# Binding Ribosomal Protein bS16 with an Antibody: Questions and Answers

## The site and the starting design

One glutamate stands out on this surface: it is an acidic side chain in a site where lysines and arginines outnumber acids. The target is bS16, a protein of the small ribosomal subunit in bacteria, and the binder is an antibody Fv. Nothing here was tested at the bench; the structures and the effects on binding are all computed.

Target sequence: MAVKIRLQRYGSKKRPFYRLVAADSRNKRDGRYLEIIGTYNPLTEPATVKIDEDKAQRWLAEGAQVTDTVKNLFKNAGITKKVN

Starting design, heavy (VH) and light (VL) chains: VH: QVQLVQSGAEVKKPGSSVKVSCKASGGTLNYAPISWVRQAPGQGLEWMGWIVILLGKPNYAQKFQGRVIITADESSNTAYMELNSLKSEDTAVYYCAKDRYERKRRGVLSYSYALDIWGQGTMVTVSS VL: DIVLTQTPLSLPVSLGDQASISCRSSQSLVNSKGNNLLHWYLQKPGQSPKLLIYKASNRASGVPDRFSGSGSGTDFTLKISRVEAEDLGVYFCSQSLNVYNITFGAGTKLELK

Modelled complex:
């Protein structure tokens, strides 16, 4: 099973909420996920991205692939894959 | 070194529509807000709306609600602004701009909507 | 709408002068975390705007230290300690307290006497 870390939209049309998720790469973009790694809440003041680094590192260590967008997001948030 | 490169100048007739593109290069901004701001000749700046390219639904300024459509194409790292039912008062330079992020701590980013990087601008002229 | 009023609208200077530009907001720009969501931009002739100061007092990357921002709540000031030729242009303040209705001041033109 190939795992991908991606952004997933959910919530209502009027109040969207976004998650960073680990998911089976074969699943639909807004479908099932294995674990929530982080959140993006556009309705907070200020708008905030929060990433659980321990969860992110575990999935990266297990060989999860990341999209270019997620790679850049991790870099800007100060999260890099540990290579030990 | 993110750069925003916009499509070229356009001349339009009243009642028509225009669609301006804004491509990010030198990095991806699919998760960051990108705003559209216009400036009529000799005038100040007017915010039109923003979108997060990857995360979808745009937010519009009330003045433009119903006339502006802001969209994105994730695969090309490009945002678009379409303005419908053009009038002579819509003659302006249209800018896209990237919001500044701030790392609060490892794993936490916040956005203050201070417009850090601007495209070069696209002149749209509406004349009969 | 949050209205931003800049004064003066035109500011003639000689090179080397100190310049001071005011931005007054129709309501407080302090968010729930205590930050003032007021930003300053410079637009040189024929160019895109450039961010100078964010959150009232923080200089953007590459902005010389002769630029400083101050103020809180409703009253904000941008100062230039010694005006240089590259500083000429139009200065705008902007608020992002309401992210669904971002607004700008009308601008202050900094120009040579």
């Amino acid at each position: 099973m190939a795992v991908k870390i991606r952004l997933q939209r959910y919530g209502s049309k009027k109040r969207p909420f976004y998650r960073l998720v680990a998911a089976d790469s074969r699943n639909k973009r807004d479908g099932r996920y294995l674990e929530i790694i982080g959140t993006y809440n556009p309705l907070t003041e200020p708008a905030t991205v929060k990433i659980d680094e321990d969860k992110a590192q575990r999935w990266l260590a297990e060989g999860a692939q990341v999209t270019d967008t997620v790679k850049n997001l991790f870099k800007n948030a100060g999260i890099t894959k540990k290579v030990n | 070194q993110v750069q925003l490169v916009q499509s070229g100048a356009e001349v339009k007739k009243p009642g028509s529509s225009v669609k301006v593109s804004c491509k990010a290069s030198g990095g991806t901004l699919n998760y960051a807000p990108i705003s559209w701001v216009r400036q009529a000749p000799g005038q100040g700046l007017e915010w039109m709306g923003w979108i997060v390219i990857l995360l979808g639904k745009p937010n519009y300024a009330q003045k433009f609600q119903g006339r502006v459509i802001i969209t994105a194409d994730e695969s090309s790292n490009t945002a678009y602004m379409e303005l419908n039912s053009l009038k002579s008062e819509d003659t302006a330079v249209y800018y896209c701009a990237k919001d500044r992020y701030e790392r609060k701590r490892r794993g936490v980013l916040s956005y203050s909507y201070a417009l850090d990087i601007w495209g070069q601008g696209t002149m749209v002229t509406v004349s009969s | 709408d949050i209205v931003l009023t800049q004064t003066p609208l035109s500011l003639p200077v000689s090179l080397g002068d100190q310049a001071s530009i005011s931005c007054r907001s129709s309501q407080s720009l302090v968010n729930s975390k205590g930050n003032n969501l007021l930003h300053w931009y410079l637009q040189k002739p024929g160019q895109s705007p450039k961010l100078l100061i964010y959150k009232a007092s923080n200089r953007a990357s590459g902005v010389p230290d002769r630029f400083s921002g101050s103020g809180s709540g409703t009253d904000f000031t941008l100062k230039i300690s010694r005006v240089e030729a590259e500083d000429l242009g139009v200065y705008f303040c902007s608020q992002s307290l309401n992210v669904y209705n971002i607004t700008f001041g009308a601008g202050t033109k900094l120009e040579l006497k």

The prefixes H: and L: mark the binder's heavy and light chains, numbered sequentially along each chain as shown; residues without a prefix belong to the target. The glutamate is Glu53, and in the starting model H:Arg106 forms a salt bridge with it. Around that pair, the third heavy-chain loop (CDR-H3) lies along a target strand, with H:Gly107, H:Leu109 and H:Tyr111 making backbone-to-backbone hydrogen bonds to Ile51, Val49 and Ala47. The first two heavy-chain loops, CDR-H1 and CDR-H2, cover neighbouring ground.

Each mutant below is compared with the best design so far. A mutant predicted to bind better takes over that role, and any other is set aside.

## H:Arg103→Thr

Q: Is binding to the target enhanced by the H:Arg103→Thr mutant?

A: No, it is predicted to be greatly diminished. In CDR-H3, H:Arg103 hydrogen-bonds to the backbone of Lys75 and Asn76 and lies against Ala77 and Gly78. The model cannot place the mutant reliably. Threonine is shorter and uncharged, so it probably cannot reach the same partners.

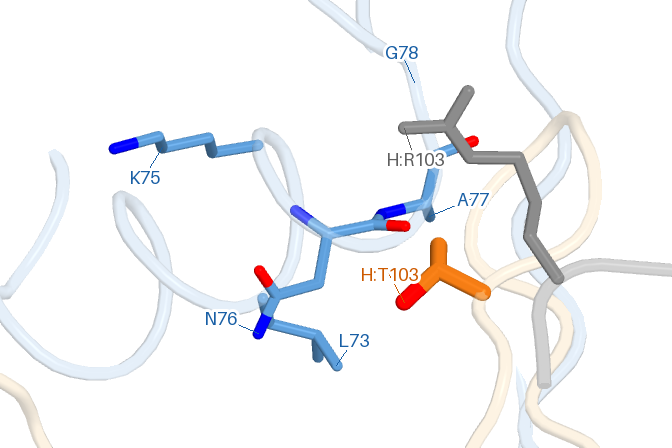
Close-up of H:Arg103→Thr laid onto the earlier design's pose, with the old side chain gray, the new one orange and target residues Leu73, Lys75, Asn76, Ala77 and Gly78 blue. Throughout, dashed lines are the polar contacts of just the one model drawn; a bond that most other predictions lack is treated as absent in the text.

## H:Arg106→Asn + H:Ser110→Tyr

Q: In which direction does H:Arg106→Asn + H:Ser110→Tyr push binding?

A: Downward, and by a large margin, in the prediction. H:Arg106 holds the salt bridge to Glu53, while H:Ser110, further along CDR-H3, rests on Pro46. No dependable pose emerges for the mutant. Asparagine has no charge to offer Glu53, a likely factor, but the two replacements cannot be judged separately.

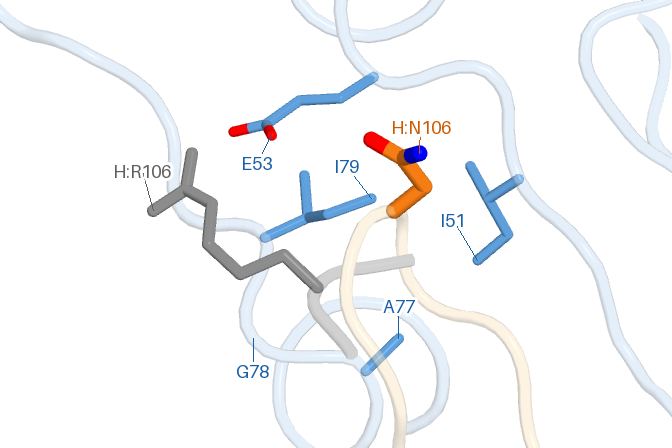
Close-up of H:Arg106→Asn laid onto the earlier design's pose, with target residues Ile51, Glu53, Ala77, Gly78 and Ile79.

## H:Val52→Ile + H:Leu54→Ala

Q: If H:Val52→Ile + H:Leu54→Ala went into the binder, would the complex with the target be more or less stable?

A: Less stable, according to the prediction. Both positions are in CDR-H2, where H:Val52 sits against Tyr40 and H:Leu54 against Leu7. The mutant's contacts cannot be read with confidence. Alanine offers less greasy surface to Leu7, which may contribute; the share of each replacement is unknown.

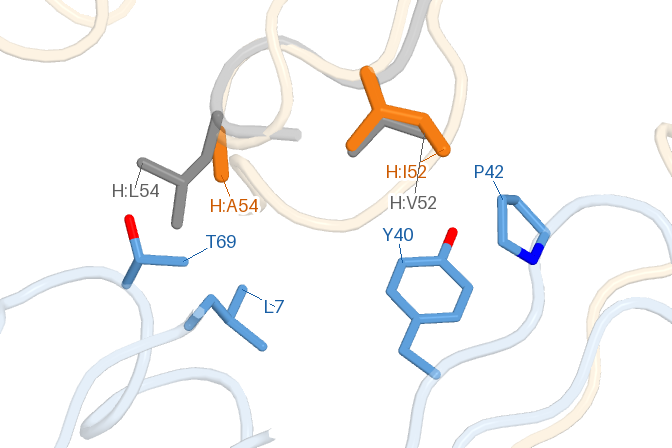
Close-up of H:Leu54→Ala and H:Val52→Ile, with target residues Leu7, Tyr40, Pro42 and Thr69.

## H:Tyr31→Trp + H:Arg106→Tyr

Q: Does the H:Tyr31→Trp + H:Arg106→Tyr mutant represent an improvement in binding to the target?

A: No, a large regression is predicted. H:Tyr31, in CDR-H1, touches Thr69, Asn72 and Leu73 and hydrogen-bonds to Asn72 and Asn76. H:Arg106 again supplies the bridge to Glu53. The mutant's pose is too uncertain to interpret. Tyrosine cannot replace arginine's positive charge, though the larger tryptophan could matter too.

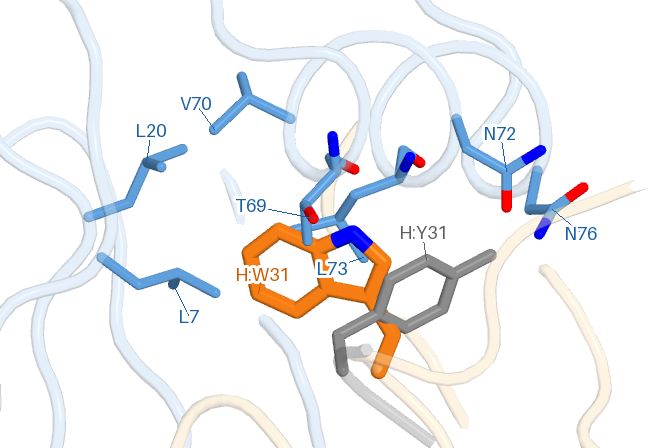
Close-up of H:Tyr31→Trp laid onto the earlier design's pose, with target residues Leu7, Leu20, Thr69, Val70, Asn72, Leu73 and Asn76.

## H:Arg106→Gly + L:Leu97→Tyr

Q: If you tried H:Arg106→Gly + L:Leu97→Tyr in the binder, what outcome for binding would you anticipate?

A: A steep decline is the prediction. Glycine removes the whole side chain that pairs with Glu53, which plausibly accounts for much of the loss. L:Leu97, in CDR-L3, only grazes Glu45 beforehand. With both positions changed and no trustworthy pose, the blame cannot be divided.

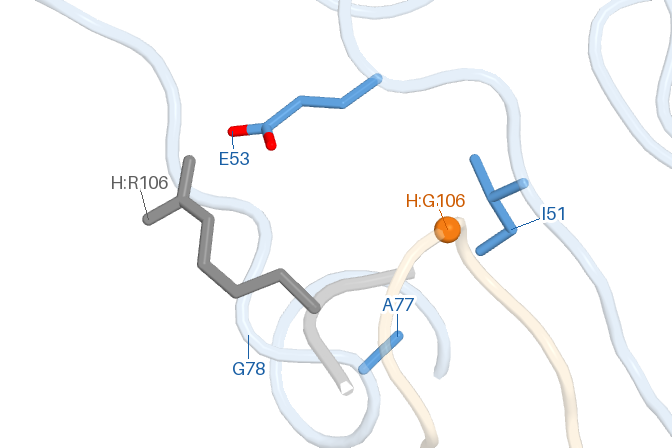
Close-up of H:Arg106→Gly laid onto the earlier design's pose, with target residues Ile51, Glu53, Ala77 and Gly78.

## H:Tyr101→Thr + H:Leu109→Phe

Q: Is binding to the target enhanced by the H:Tyr101→Thr + H:Leu109→Phe mutant?

A: No, it is predicted to be diminished. Both residues belong to CDR-H3. H:Tyr101 hydrogen-bonds to Asn76 and lies against it; H:Leu109 touches Asn76 and Ala77 while its backbone pairs with Val49. The mutant's contacts are unresolved. Threonine has no aromatic ring to cover Asn76, and phenylalanine may be too bulky for leucine's place, but neither effect is isolated.

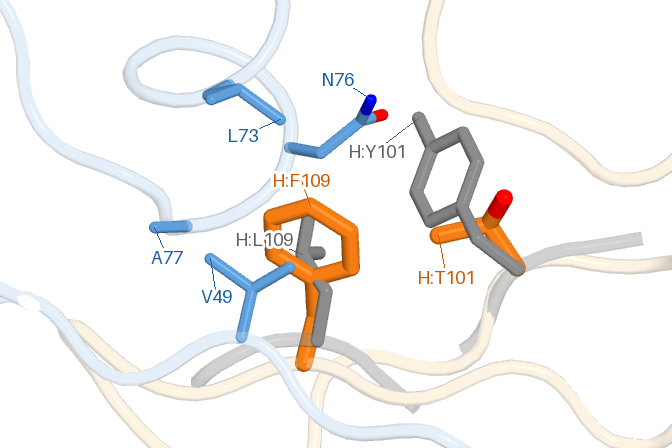
Close-up of H:Leu109→Phe and H:Tyr101→Thr, with target residues Val49, Leu73, Asn76 and Ala77.

## L:Tyr100→Arg

Q: In which direction does L:Tyr100→Arg push binding?

A: Upward, in the prediction. This CDR-L3 residue lies at the edge of Leu43, and its contact there is marginal both before and after, so the contacts do not explain the gain. The best design so far now carries L:Arg100.

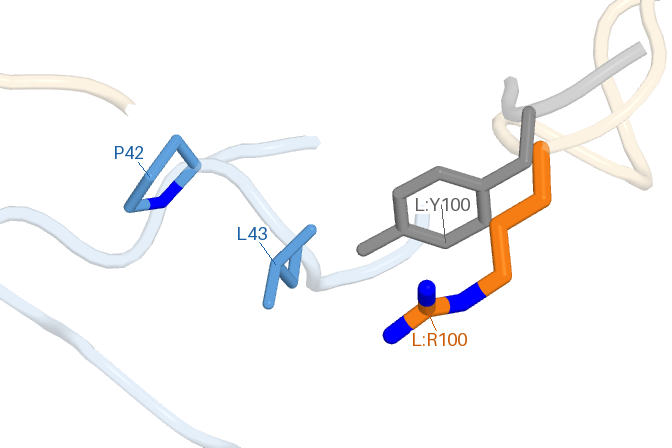
Close-up of L:Tyr100→Arg, with target residues Pro42 and Leu43.

## H:Tyr31→Ile + L:Arg100→Met

Q: If H:Tyr31→Ile + L:Arg100→Met went into the binder, would the complex with the target be more or less stable?

A: Much less stable, by prediction. H:Tyr31 touches Thr69, Asn72 and Leu73, hydrogen-bonds to Asn72 and Asn76, and pairs through its backbone with Tyr40. Isoleucine keeps only Leu73. L:Met100 has no lasting contact, and H:Arg103 loses its hydrogen bond to the Asn76 backbone. Losing the aromatic ring at position 31 probably hurts, although the light-chain replacement may share the blame.

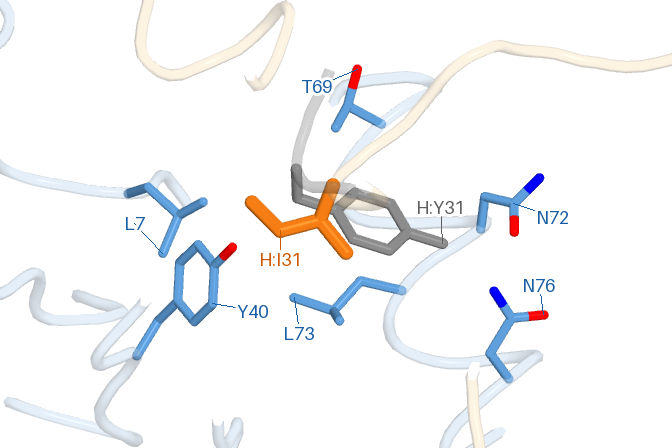
Close-up of H:Tyr31→Ile, with target residues Leu7, Tyr40, Thr69, Asn72, Leu73 and Asn76.

## H:Leu55→Gln + H:Arg106→His

Q: Does the H:Leu55→Gln + H:Arg106→His mutant represent an improvement in binding to the target?

A: No, the prediction is a large regression. H:Leu55, in CDR-H2, covers Tyr18. H:Arg106 now hydrogen-bonds to the Gly78 backbone as well as bridging to Glu53. The model gives no firm placement for the mutant. Histidine is shorter than arginine and often uncharged, so it is probably a poorer partner for Glu53; glutamine's polarity at position 55 is a second possible cost.

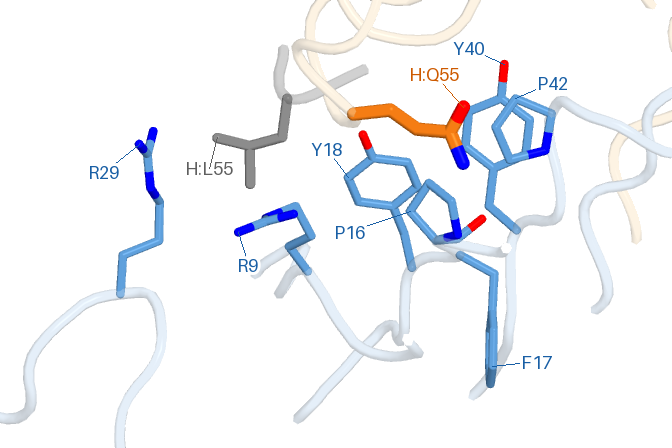
Close-up of H:Leu55→Gln laid onto the earlier design's pose, with target residues Arg9, Pro16, Phe17, Tyr18, Arg29, Tyr40 and Pro42.

## H:Arg106→Ser + L:Arg100→Met

Q: If you tried H:Arg106→Ser + L:Arg100→Met in the binder, what outcome for binding would you anticipate?

A: A large decline, the model predicts. Serine is small and neutral, so it should be unable to keep the bridge to Glu53. L:Arg100 makes only a faint contact with Leu43 beforehand. The mutant's own contacts are unclear, and the two effects remain entangled.

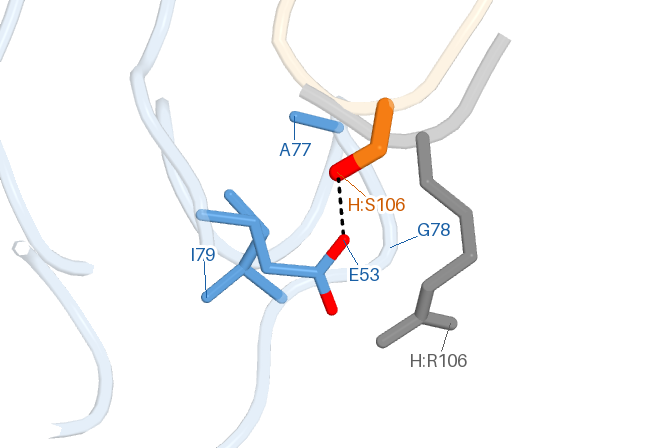
Close-up of H:Arg106→Ser, with target residues Glu53, Ala77, Gly78 and Ile79.

## H:Arg103→Leu + H:Tyr111→Leu

Q: Is binding to the target enhanced by the H:Arg103→Leu + H:Tyr111→Leu mutant?

A: No, it is predicted to be strongly diminished. H:Arg103 hydrogen-bonds to the Asn76 backbone and touches Ala77; H:Tyr111 covers Ala47 and pairs with it through the backbone. No reliable pose is available afterwards. Leucine's side chain cannot hydrogen-bond as arginine's does, a probable cost, but the loss of the ring at position 111 may also count.

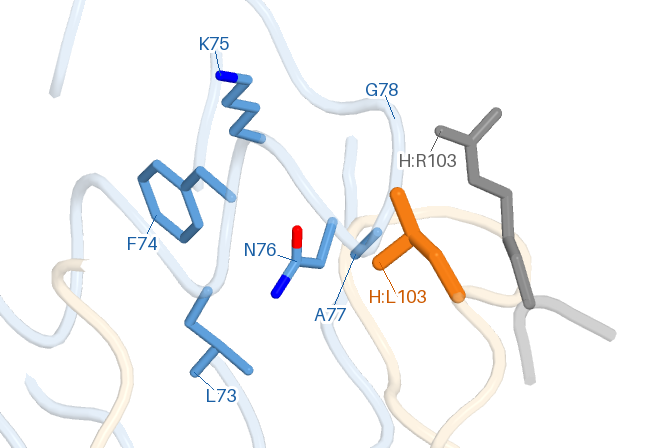
Close-up of H:Arg103→Leu laid onto the earlier design's pose, with target residues Leu73, Phe74, Lys75, Asn76, Ala77 and Gly78.

## H:Ser110→Glu

Q: In which direction does H:Ser110→Glu push binding?

A: Nowhere; predicted binding stays put. Serine and glutamate both rest on Pro46, and L:Lys33 comes to touch that proline too. The contact at this position is essentially preserved, which fits the flat result.

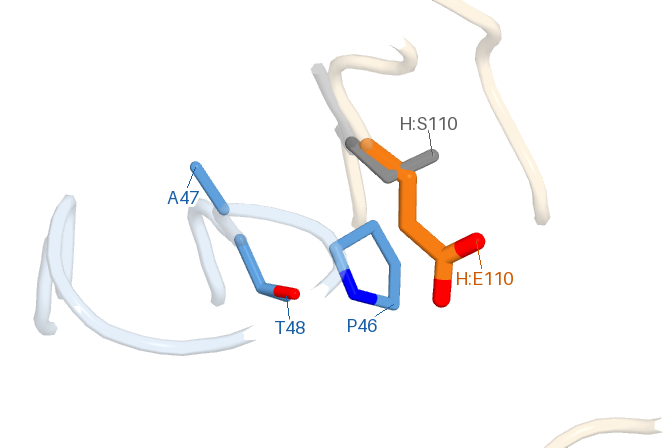
Close-up of H:Ser110→Glu, with target residues Pro46, Ala47 and Thr48.

## H:Arg106→Phe + H:Gly107→Ser

Q: If H:Arg106→Phe + H:Gly107→Ser went into the binder, would the complex with the target be more or less stable?

A: Far less stable, in the prediction. Phenylalanine is large but uncharged, so size alone probably cannot stand in for the bridge to Glu53. H:Gly107 pairs by backbone with Ile51 and Ala77, and whether serine disturbs this is unknown, since the mutant has no well-defined pose.

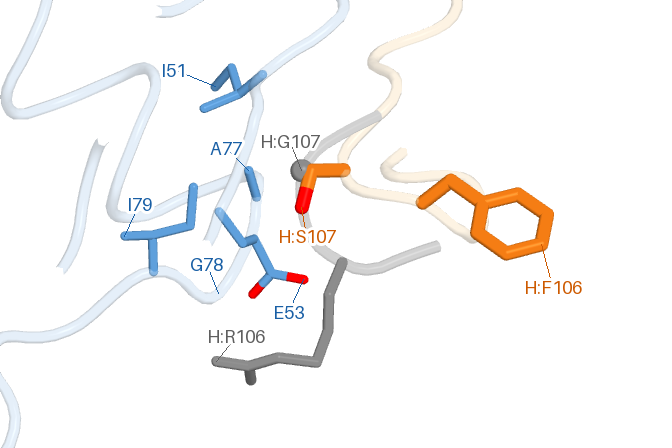
Close-up of H:Gly107→Ser and H:Arg106→Phe, with target residues Ile51, Glu53, Ala77, Gly78 and Ile79.

## H:Leu54→Met

Q: Does the H:Leu54→Met mutant represent an improvement in binding to the target?

A: No, a regression is predicted. Leucine only skims Leu7, Arg29 and Thr69, whereas methionine settles on Leu7, Tyr18 and Thr69 and its backbone hydrogen-bonds to Tyr18. These contacts look richer, so they do not explain the loss.

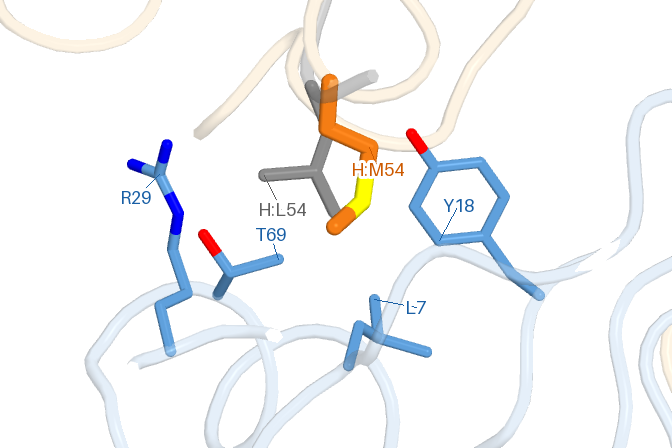
Close-up of H:Leu54→Met, with target residues Leu7, Tyr18, Arg29 and Thr69.

## H:Ser110→Glu + H:Tyr111→Phe

Q: If you tried H:Ser110→Glu + H:Tyr111→Phe in the binder, what outcome for binding would you anticipate?

A: An improvement, the model predicts. H:Phe111 keeps its contact and backbone pairing with Ala47 and adds contact with Tyr40. H:Glu110 stays on Pro46, joined by L:Lys33. Since glutamate alone changes nothing, the gain appears to depend on phenylalanine, whose less polar ring may suit this patch better. Both replacements join the best design so far.

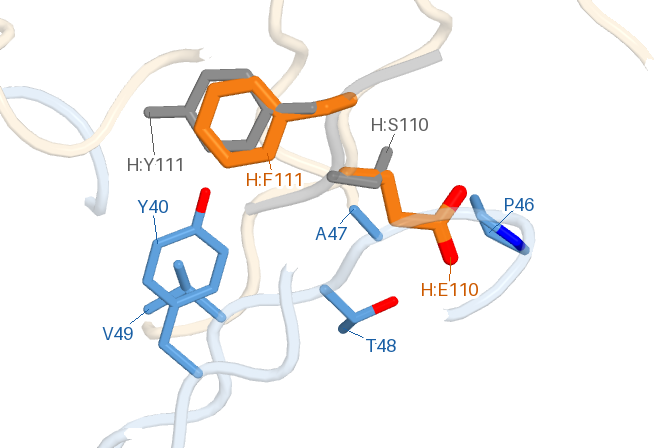
Close-up of H:Tyr111→Phe and H:Ser110→Glu, with target residues Tyr40, Pro46, Ala47, Thr48 and Val49.

## L:Lys33→Asn + L:Asn101→Ser

Q: Is binding to the target enhanced by the L:Lys33→Asn + L:Asn101→Ser mutant?

A: No, predicted binding is essentially unaltered. In CDR-L1, the shorter asparagine weakens the contact that L:Lys33 makes with Pro46. L:Asn101, in CDR-L3, has no steady target contact in either form. The lysine's contact is probably worth little by itself.

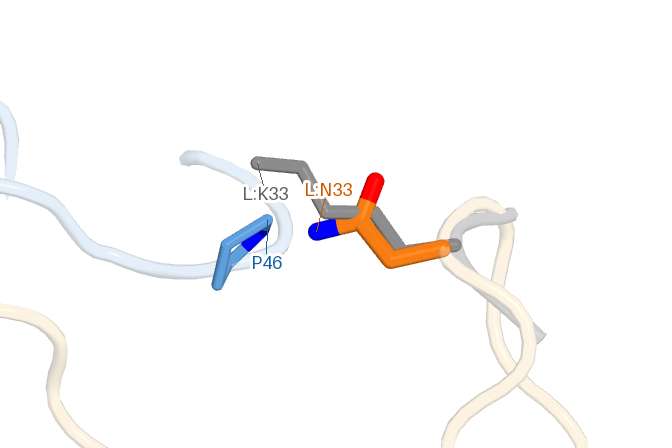
Close-up of L:Lys33→Asn, with target residue Pro46.

## H:Tyr31→Phe + H:Leu54→Met

Q: In which direction does H:Tyr31→Phe + H:Leu54→Met push binding?

A: Upward, by prediction. H:Phe31 gives up tyrosine's hydrogen bonds to Asn72 and Asn76 but lies against both, and against Leu73, while its backbone still pairs with Tyr40. H:Met54 touches Leu7, Thr69 and Leu73. Nearby, H:Trp50 gains Pro42, H:Val52 gains Tyr40 and H:Glu74 hydrogen-bonds to Thr69. Nonpolar contact may outweigh the lost hydrogen bonds, but the two replacements share the credit. Both are carried forward.

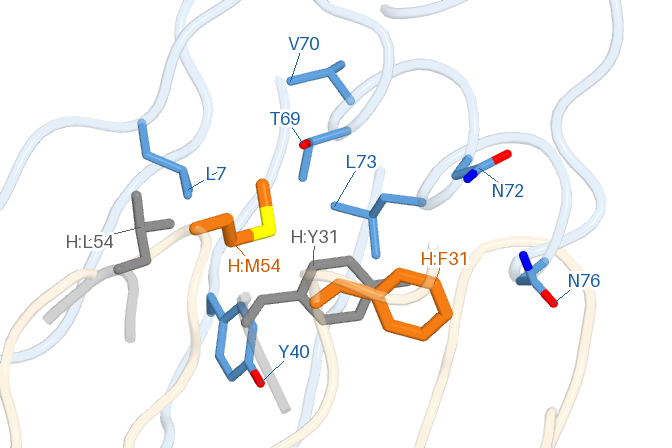
Close-up of H:Tyr31→Phe and H:Leu54→Met, with target residues Leu7, Tyr40, Thr69, Val70, Asn72, Leu73 and Asn76.

## H:Asp116→Glu

Q: If H:Asp116→Glu went into the binder, would the complex with the target be more or less stable?

A: About equally stable, in the prediction. This CDR-H3 residue has no steady target contact before or after, and the replacement keeps the negative charge, so little change is unsurprising.

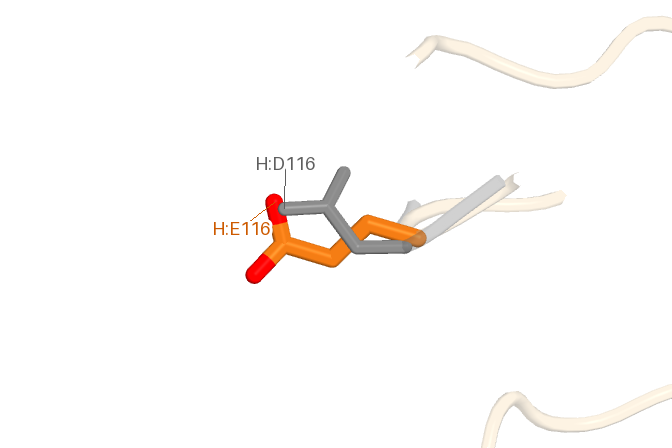
Close-up of H:Asp116→Glu, with no target residue close enough to be drawn.

## The final design

The overall best carries H:Tyr31→Phe, H:Leu54→Met, H:Ser110→Glu, H:Tyr111→Phe and L:Tyr100→Arg, and is predicted to bind far better than the start.

Final design, heavy and light chains: VH: QVQLVQSGAEVKKPGSSVKVSCKASGGTLNFAPISWVRQAPGQGLEWMGWIVIMLGKPNYAQKFQGRVIITADESSNTAYMELNSLKSEDTAVYYCAKDRYERKRRGVLEFSYALDIWGQGTMVTVSS VL: DIVLTQTPLSLPVSLGDQASISCRSSQSLVNSKGNNLLHWYLQKPGQSPKLLIYKASNRASGVPDRFSGSGSGTDFTLKISRVEAEDLGVYFCSQSLNVRNITFGAGTKLELK

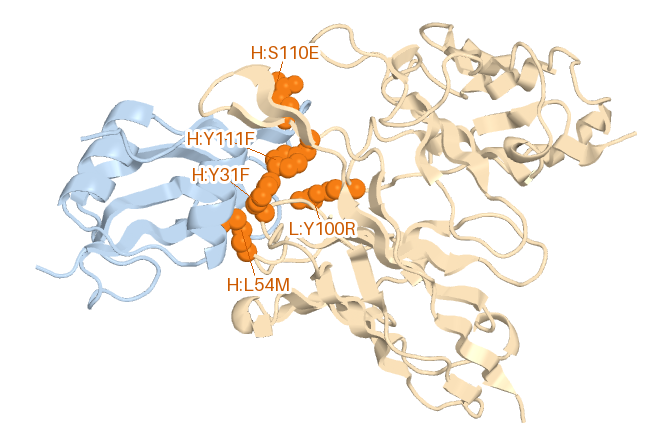
The whole final complex, with the target pale blue, the binder pale orange and the side chains that differ from the start shown as orange spheres.

## What this target wants from a binder

The predictions favor an arginine at H:106, facing Glu53. Asparagine, tyrosine, glycine, histidine, serine and phenylalanine all accompany large predicted losses there, though always alongside a second replacement. They also favor arginine at H:103, beside Ala77 and Gly78: threonine alone is costly, and leucine fares badly in a pair.

Along the strand from Ala47 to Ile51, the predictions favor backbone pairing from CDR-H3, with phenylalanine at H:111 over Tyr40 and Ala47. Position H:110 tolerates glutamate. Keeping H:Tyr101, H:Gly107 and H:Leu109 is the cautious choice, since their replacements were tried only in losing pairs.

At H:31, an aromatic side chain looks best, with phenylalanine favored when methionine is at H:54. That methionine depends on its setting: it loses alone in an earlier background and gains beside H:Phe31. Nonpolar residues at H:52 and H:55 suit Tyr40, Tyr18 and Pro42, although the evidence against changing them is indirect.

On the light chain, arginine is favored over tyrosine at L:100. In the final model it touches Leu43 and hydrogen-bonds to the Lys14 backbone. L:33 appears forgiving.

What the predictions advise against is giving up the arginines at H:103 and H:106, or judging a replacement by its contact list alone.